An acidic protein surface poses an awkward problem: its carboxylates are well solvated, and a binder must repay the loss of that water with hydrogen bonds or opposite charges. The site on this avidin family protein from Nitrosomonas was rich in aspartates, with a phenylalanine and valines offering some nonpolar surface.

Target sequence: MSTDFTNWQIFQSNEDVLIIHSTLNGDQLTGTVVTDDEELVGQLNGSVTGTGFGSIADFKIFWDDGSVGSYLGTLDHDIRLVGITFSVDDPVTQETFVSS

Starting nanobody (VHH): QVQLVETGGGLVQPGGSLRLSCTASGFTFSNFAMRWVRQAPGKGLEWLSGINASGEYTTYADSVKGRFTISRDNAKNTLYLQMNSLQPDDTAVYFCAAQEPGTPALRRRKPIREYWGQGTQVTVSS

Structure prediction before any mutation:
Amino acid sequence: MSTDFTNWQIFQSNEDVLIIHSTLNGDQLTGTVVTDDEELVGQLNGSVTGTGFGSIADFKIFWDDGSVGSYLGTLDHDIRLVGITFSVDDPVTQETFVSS
Amino acid sequence: QVQLVETGGGLVQPGGSLRLSCTASGFTFSNFAMRWVRQAPGKGLEWLSGINASGEYTTYADSVKGRFTISRDNAKNTLYLQMNSLQPDDTAVYFCAAQEPGTPALRRRKPIREYWGQGTQVTVSS
Repeated sequence: MSTDFTNWQIFQSNEDVLIIHSTLNGDQLTGTVVTDDEELVGQLNGSVTGTGFGSIADFKIFWDDGSVGSYLGTLDHDIRLVGITFSVDDPVTQETFVSS
Repeated sequence: QVQLVETGGGLVQPGGSLRLSCTASGFTFSNFAMRWVRQAPGKGLEWLSGINASGEYTTYADSVKGRFTISRDNAKNTLYLQMNSLQPDDTAVYFCAAQEPGTPALRRRKPIREYWGQGTQVTVSS
């Protein structure tokens, strides 16, 4: 379970898994993302506002294929990020996610 | 019939500029993320840049960041690559590709529609 947003994973309701290496500098979250099958690489940029329980994460992953995923979530009591994700080009088709 | 046709390649001197175009037909261009990829002689494919369906977001490989600019005109079904400060190691065949937009997660639940052009040669030589 990641609480410092350095080396962590996202599990999406469609069963995809993202491996994230990031840095949180103040509220600014930046990093690199690889799918667990290593087929796609992306760059993460966004923010985490707050510390601990109730913090709000709002970030995008800019994938090398040109697609962009939006992620909006909150840290729960176990310091897991829980939220929704969707393509910026198709916001009505949403998935849920949880971090670990 | 789906087609992506690259144009604008050619011979240019080091430090020069070229603008590549990729014209799409046979599919709804404005629904697809687009990217540029190149293949140097005897080398594998190298991803260069991507742009989402609306054109709002762009990404670049470190090797071309600051020198290349991707853009699109959805009214003309055309993708562009402005290439500045060209060097001999930019010599390659340049391909455009179209891919149905989405997070990587959507790829596992349905086939990914992907289209490629035939490529245009860019040669940077003095």

All structures and binding effects described here, however plausible, were computed and not measured. Numbering runs sequentially along each chain and follows no antibody scheme.

In the starting model, the binder's CDR2 loop met target Gly66, Asp89 and the patch around Phe62. Binder Arg35 lay against target Asp65, framework Trp47 against target Asp64, and CDR3 arginines paired with target Asp16 and Asp65. Each mutant was made from the best design so far, called the reference, and compared with it. Mutated residues always belong to the binder, and their contact partners to the target.

The first mutant combined Q99T and L106Y in CDR3. Gln99 had rested on Asp65, while Leu106 grazed Asn14 and Asp16. Following these mutations, the target was predicted to be bound better, and the mutant became the reference. Thr99 kept the Asp65 contact and Tyr106 found no lasting partner, so the contacts did not explain the gain.

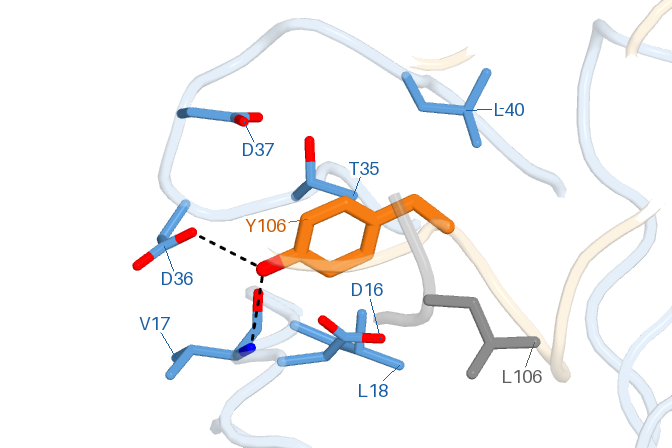
L106Y near target Asp16, Leu18 and Asp36, with the old binder laid onto the new pose (old side chain gray, new orange, target blue). Only one of the repeated predictions is pictured each time, with dashes for its possible hydrogen bonds; a bond that most other predictions lack is treated as absent in the text.

N52Y came with R108N. In CDR2, Asn52 had made a backbone-to-backbone hydrogen bond with Gly66 and also bonded to Asp89; in CDR3, Arg108 had a backbone hydrogen bond to Asp16. This variant was expected to bind far more weakly than the reference. It could not be placed reliably on the target, perhaps because tyrosine was too large to reproduce asparagine's bonding geometry.

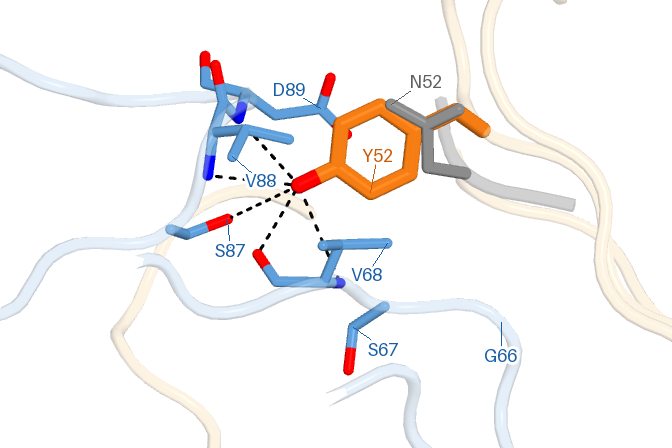
N52Y beside target Gly66, Val68 and Asp89.

R35K, N52L, S54D and G102A spanned all three CDRs. Arg35 had touched Asp65, Asn52 had bridged Gly66 and Asp89, Ser54 had a backbone hydrogen bond to Asp89, and Gly102 brushed Ser87. When introduced, these mutations severely impaired predicted binding. No dependable complex emerged. Leucine lacks a polar side chain, and Asp54 may have repelled Asp89, but the effects were inseparable.

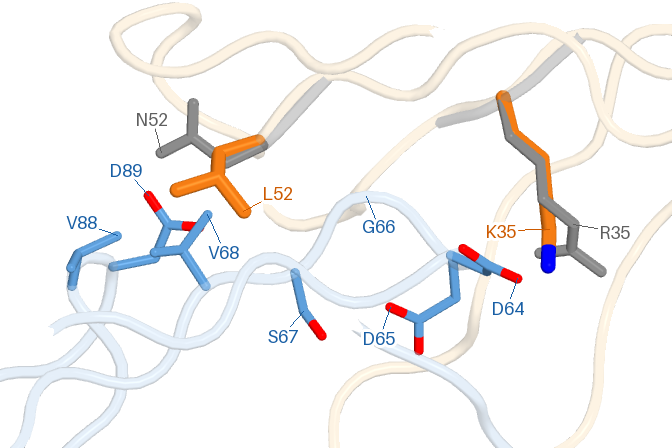
N52L and R35K laid onto the reference pose, near target Asp65, Gly66 and Asp89.

M34K in CDR1 and T103S in CDR3 altered marginal contacts: Met34 with Asp65 and Gly66, and Thr103 with Ser87. With both introduced, computed affinity fell. Lys34 stayed marginal and Ser103 settled against Ser87, leaving the loss unexplained at the interface. Position 34 usually faces a nanobody's core, so an indirect effect was possible.

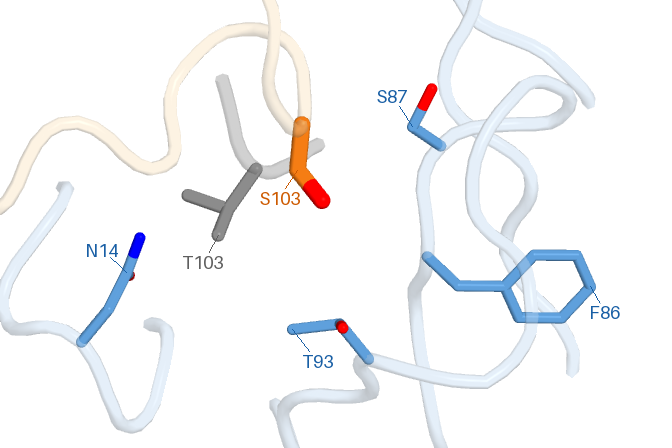
T103S near target Phe86, Ser87 and Thr93.

Y57V and R109S replaced a CDR2 tyrosine lying across Lys60, Phe62, Val68 and Val88, and a CDR3 arginine salt-bridged to Glu15. The model suggested that they left affinity far lower than before, and it gave no trustworthy arrangement. Valine was probably too short to cover that patch, although removing the charge may also have mattered.

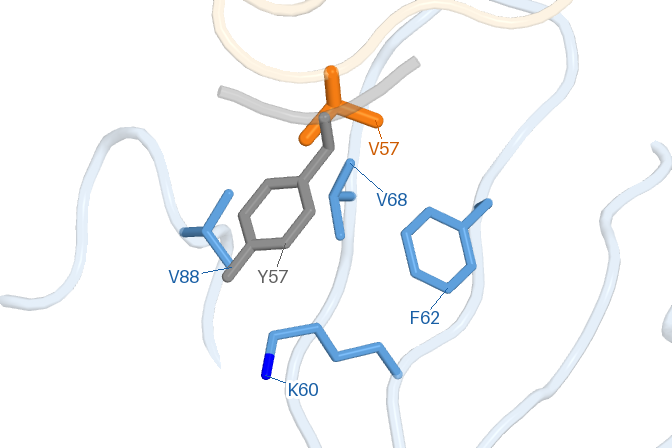
Y57V with target Lys60, Phe62, Val68 and Val88.

P101A and A105V changed CDR3 residues that had no stable partners. Following these mutations, the target was predicted to be bound better, and both were carried forward. Ala101 lay against Asp89, while Val105 made a backbone hydrogen bond to Asn14 and nestled against Asp16, Leu18 and Trp63. Binder Gly102 also gained a backbone bond to Ser87. Removing proline may have let the loop settle as valine buried more nonpolar surface.

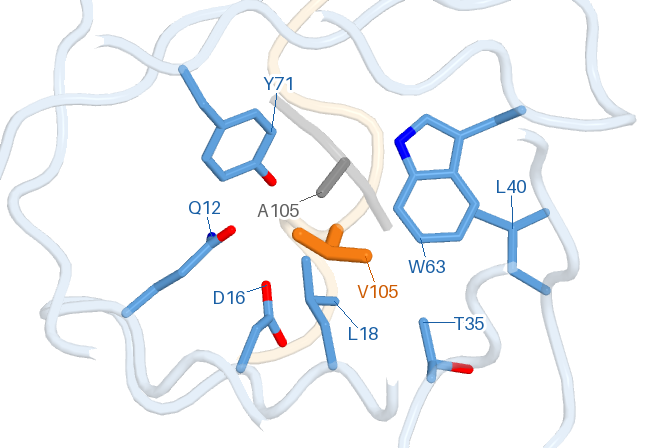
A105V among target Asp16, Leu18 and Trp63.

N52S and T103S shortened the asparagine between Gly66 and Asp89 and trimmed a threonine that skimmed Ser87 and Thr93. The variant was expected to show much weaker binding than the reference. Ser52 kept the Gly66 backbone bond but lost Asp89, Ser103 now grazed Asp65 and Ser67, and binder Val105 lost its packing against Asp16. Serine was probably too short to hold both of Asn52's partners, though T103S could have contributed.

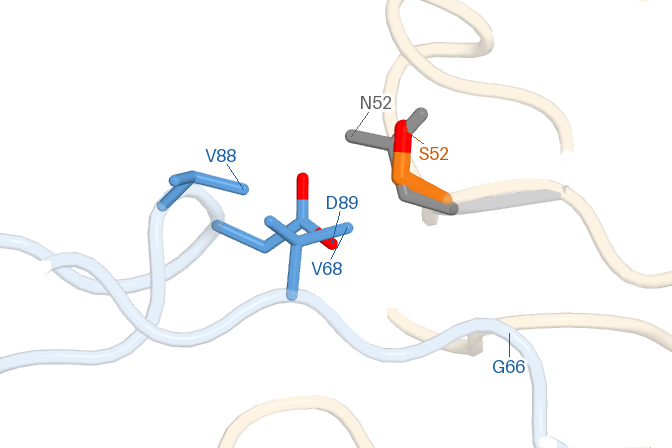
N52S near target Gly66, Val88 and Asp89.

V105N and R108K addressed the valine against Asp16, Leu18 and Trp63, and an arginine that by then touched Glu15 and paired with Asp36. When introduced, they had no appreciable effect on predicted binding, and the reference stayed. Asn105 kept the packing without the Asn14 bond; Lys108 kept the salt bridge and made a backbone bond to Asp16. Similar size at 105 and conserved charge at 108 apparently sufficed.

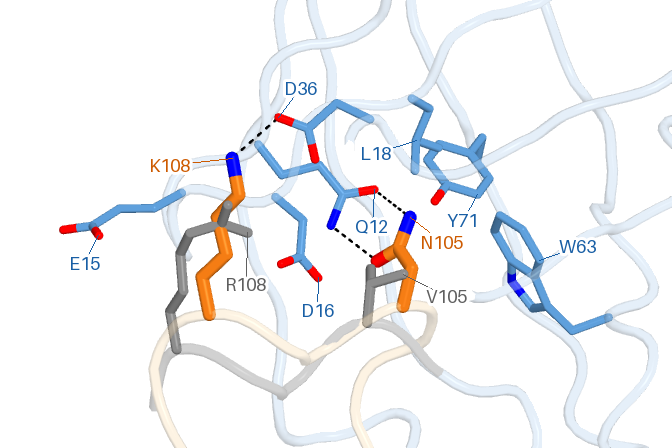
V105N and R108K with target Asp16, Leu18, Asp36 and Trp63.

N52R and A53Y enlarged adjacent CDR2 residues, both of which had contacted and hydrogen-bonded to Asp89. With these introduced, modelled affinity fell steeply, and the binder's placement became uncertain. Arginine might seem a natural partner for aspartate, but this closely fitted spot probably lacked room for the added bulk.

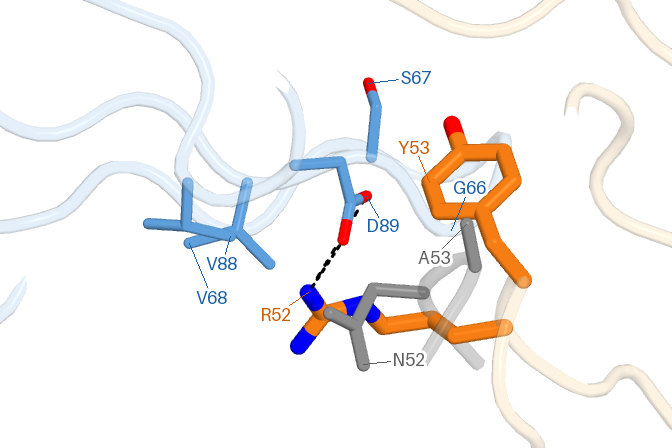
N52R and A53Y beside target Gly66, Val88 and Asp89.

R35Y and T103V replaced the CDR1 arginine resting on Asp65 and the threonine lightly touching Ser87 and Thr93. The model suggested that they left affinity far lower, with no credible bound structure. Losing a positive charge beside target Asp64 and Asp65 was one plausible cause.

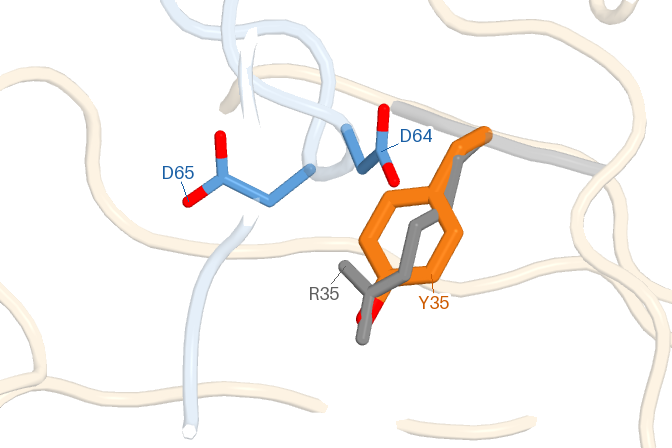
R35Y laid onto the reference pose, beside target Asp64 and Asp65.

N52R was next paired with R108Q, altering the links to Gly66 and Asp89 and to Glu15 and Asp36, respectively. Following these mutations, the target was predicted to be bound far worse. New contacts could not be assigned. A53Y was thus unnecessary for such a loss, although neutral Gln108 also could not have kept the salt bridge.

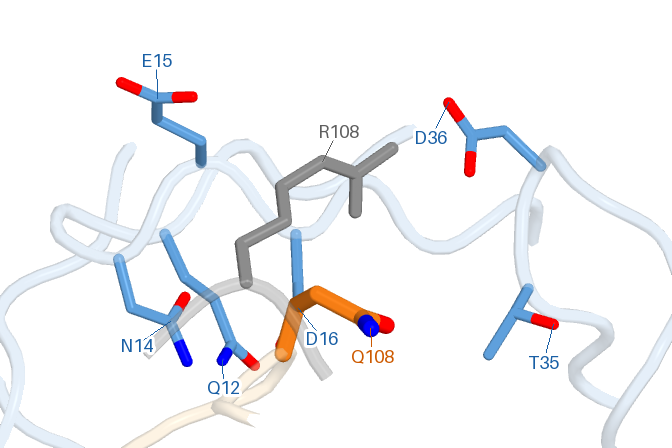
R108Q laid onto the reference pose, near target Glu15, Asp16 and Asp36.

M34D, T99S, G102S and T103G came together. Met34 had grazed Asp65 and Gly66, Thr99 rested on Asp65, Gly102 had a backbone bond to Ser87, and Thr103 skimmed Ser87 and Thr93. This variant was expected to bind more strongly, and it became the reference. Asp34 and Ser99 kept their predecessors' contacts, Ser102 brushed Asp90, and Gly103 made a backbone hydrogen bond to Asp90, while binder Val105 lost its Asp16 packing. Glycine's flexibility may have allowed the new bond, but no single mutation could be credited.

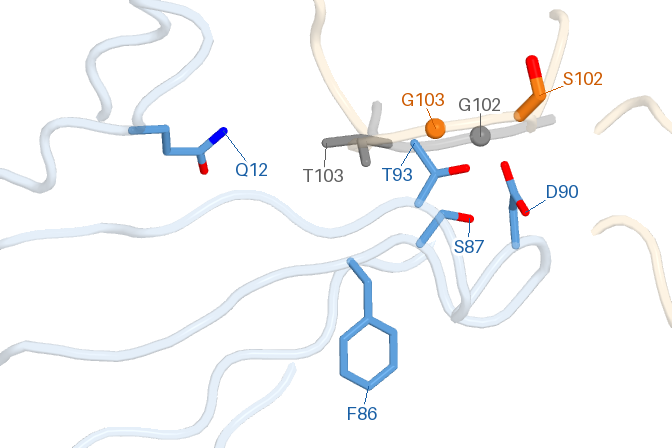
T103G and G102S near target Ser87, Asp90 and Thr93.

D34N and I51L were conservative changes to CDR1 and CDR2 residues that only grazed Gly66 and, for Asp34, Asp65. When introduced, they impaired predicted binding. Those light contacts persisted, and binder Ser54 and Arg107 even gained a hydrogen bond to Asp89 and a salt bridge with Glu39, respectively. The contacts therefore offered no explanation.

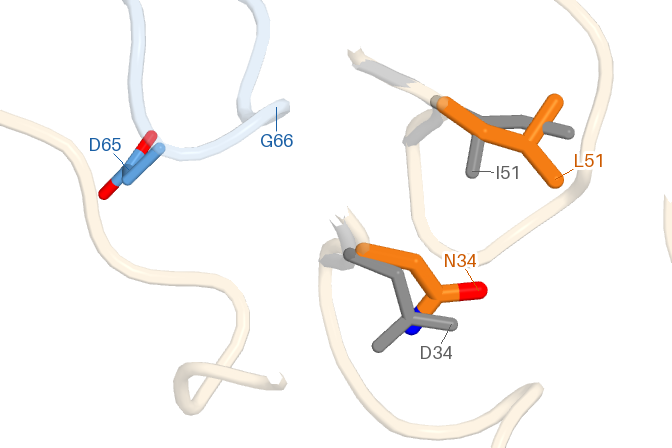
D34N and I51L near target Asp65 and Gly66.

D34L and Y57R changed the same marginal aspartate and the tyrosine covering Lys60, Phe62, Val68 and Val88. With both introduced, computed affinity dropped sharply, and no binding mode was well supported. Arginine has length but no aromatic ring, and its charge probably suited neither the nonpolar patch nor Lys60.

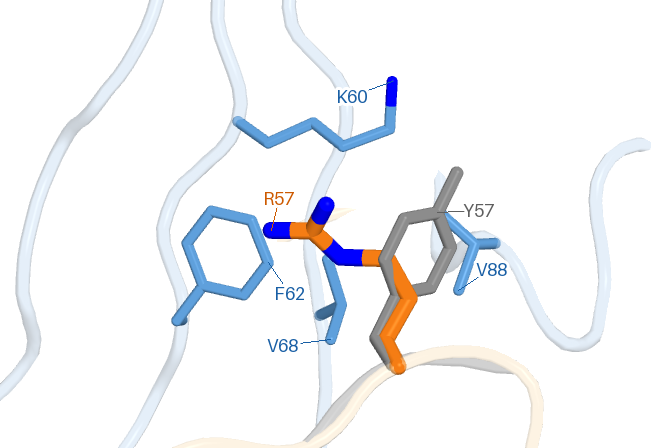
Y57R laid onto the reference pose, with target Lys60, Phe62, Val68 and Val88.

Another mutant carried R35N, T59N, S102T and P104N. Arg35 had leaned on Asp65 and CDR2 Thr59 on Phe62; Ser102 brushed Asp90, and CDR3 Pro104 skimmed Gln12, Asn14, Ser87 and Thr93. The model suggested that these mutations left affinity much lower, without a reliable complex. Losing Arg35 was again a suspect, alongside disturbed Phe62 packing and a looser CDR3.

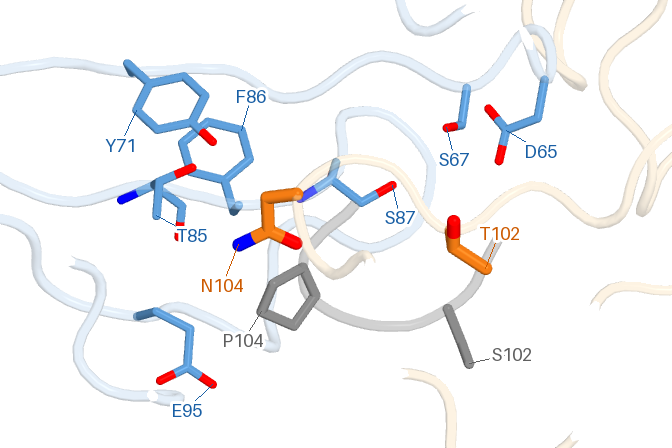
P104N and S102T near target Ser67, Phe86 and Ser87.

A33Y, A53N, G103Y and I112A enlarged three small residues and shrank another. CDR1 Ala33 had fitted against Gly66 and Ser67, Ala53 and Gly103 had backbone bonds to Asp89 and Asp90, respectively, and CDR3 Ile112 grazed Asp65. Following these mutations, the target was predicted to be bound far worse. The binder had no convincing placement, possibly because the larger side chains held the backbones apart.

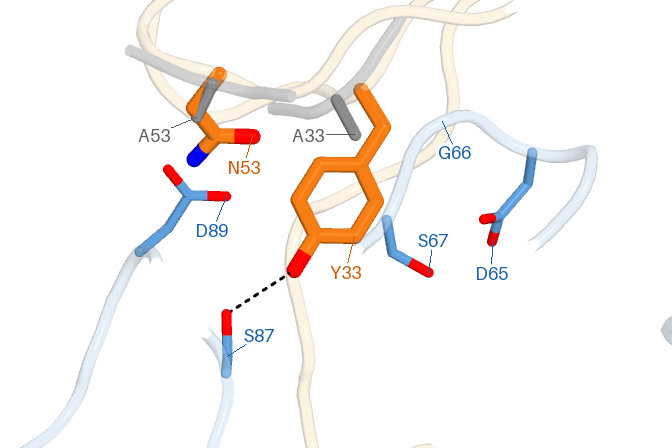
A33Y and A53N beside target Gly66, Ser67 and Asp89.

The best design overall carried M34D, Q99S, P101A, G102S, T103G, A105V and L106Y. It was predicted to bind far better than the start, through a confidently modelled interface.

Final sequence: QVQLVETGGGLVQPGGSLRLSCTASGFTFSNFADRWVRQAPGKGLEWLSGINASGEYTTYADSVKGRFTISRDNAKNTLYLQMNSLQPDDTAVYFCAASEASGPVYRRRKPIREYWGQGTQVTVSS

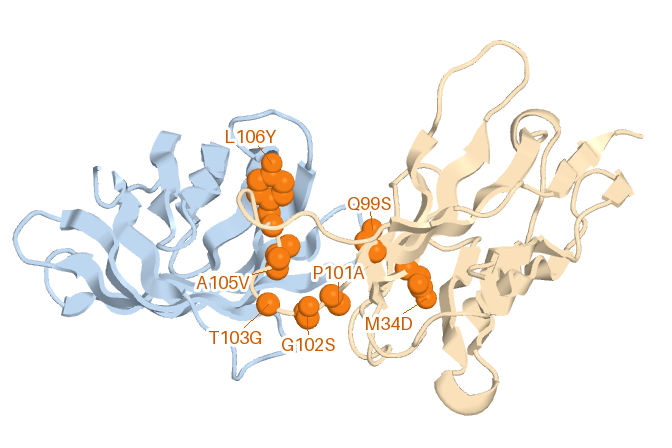
The final complex, with the target pale blue, the binder pale orange and side chains that differ from the start as orange spheres.

The predictions favored a binder anchored through CDR2: Asn52 bridging target Gly66 and Asp89, a small Ala53 beside it, and aromatic Tyr57 over the target's Phe62 patch. They also favored keeping binder Arg35 at target Asp65 and a small Ala33 against target Gly66. Every mutant that altered one of these positions fared far worse, though always with other mutations present. Binder Trp47 and Thr59 supplied further packing.

CDR3 offered more freedom. The models favored small residues at binder positions 99 and 101 to 103, with backbone bonds to target Ser87 and Asp90, and accepted arginine or lysine at 108 opposite target Asp36. They argued against adding bulk beside target Gly66 and Asp89, giving up the ring at binder position 57, or adding positive charge merely because the target is acidic.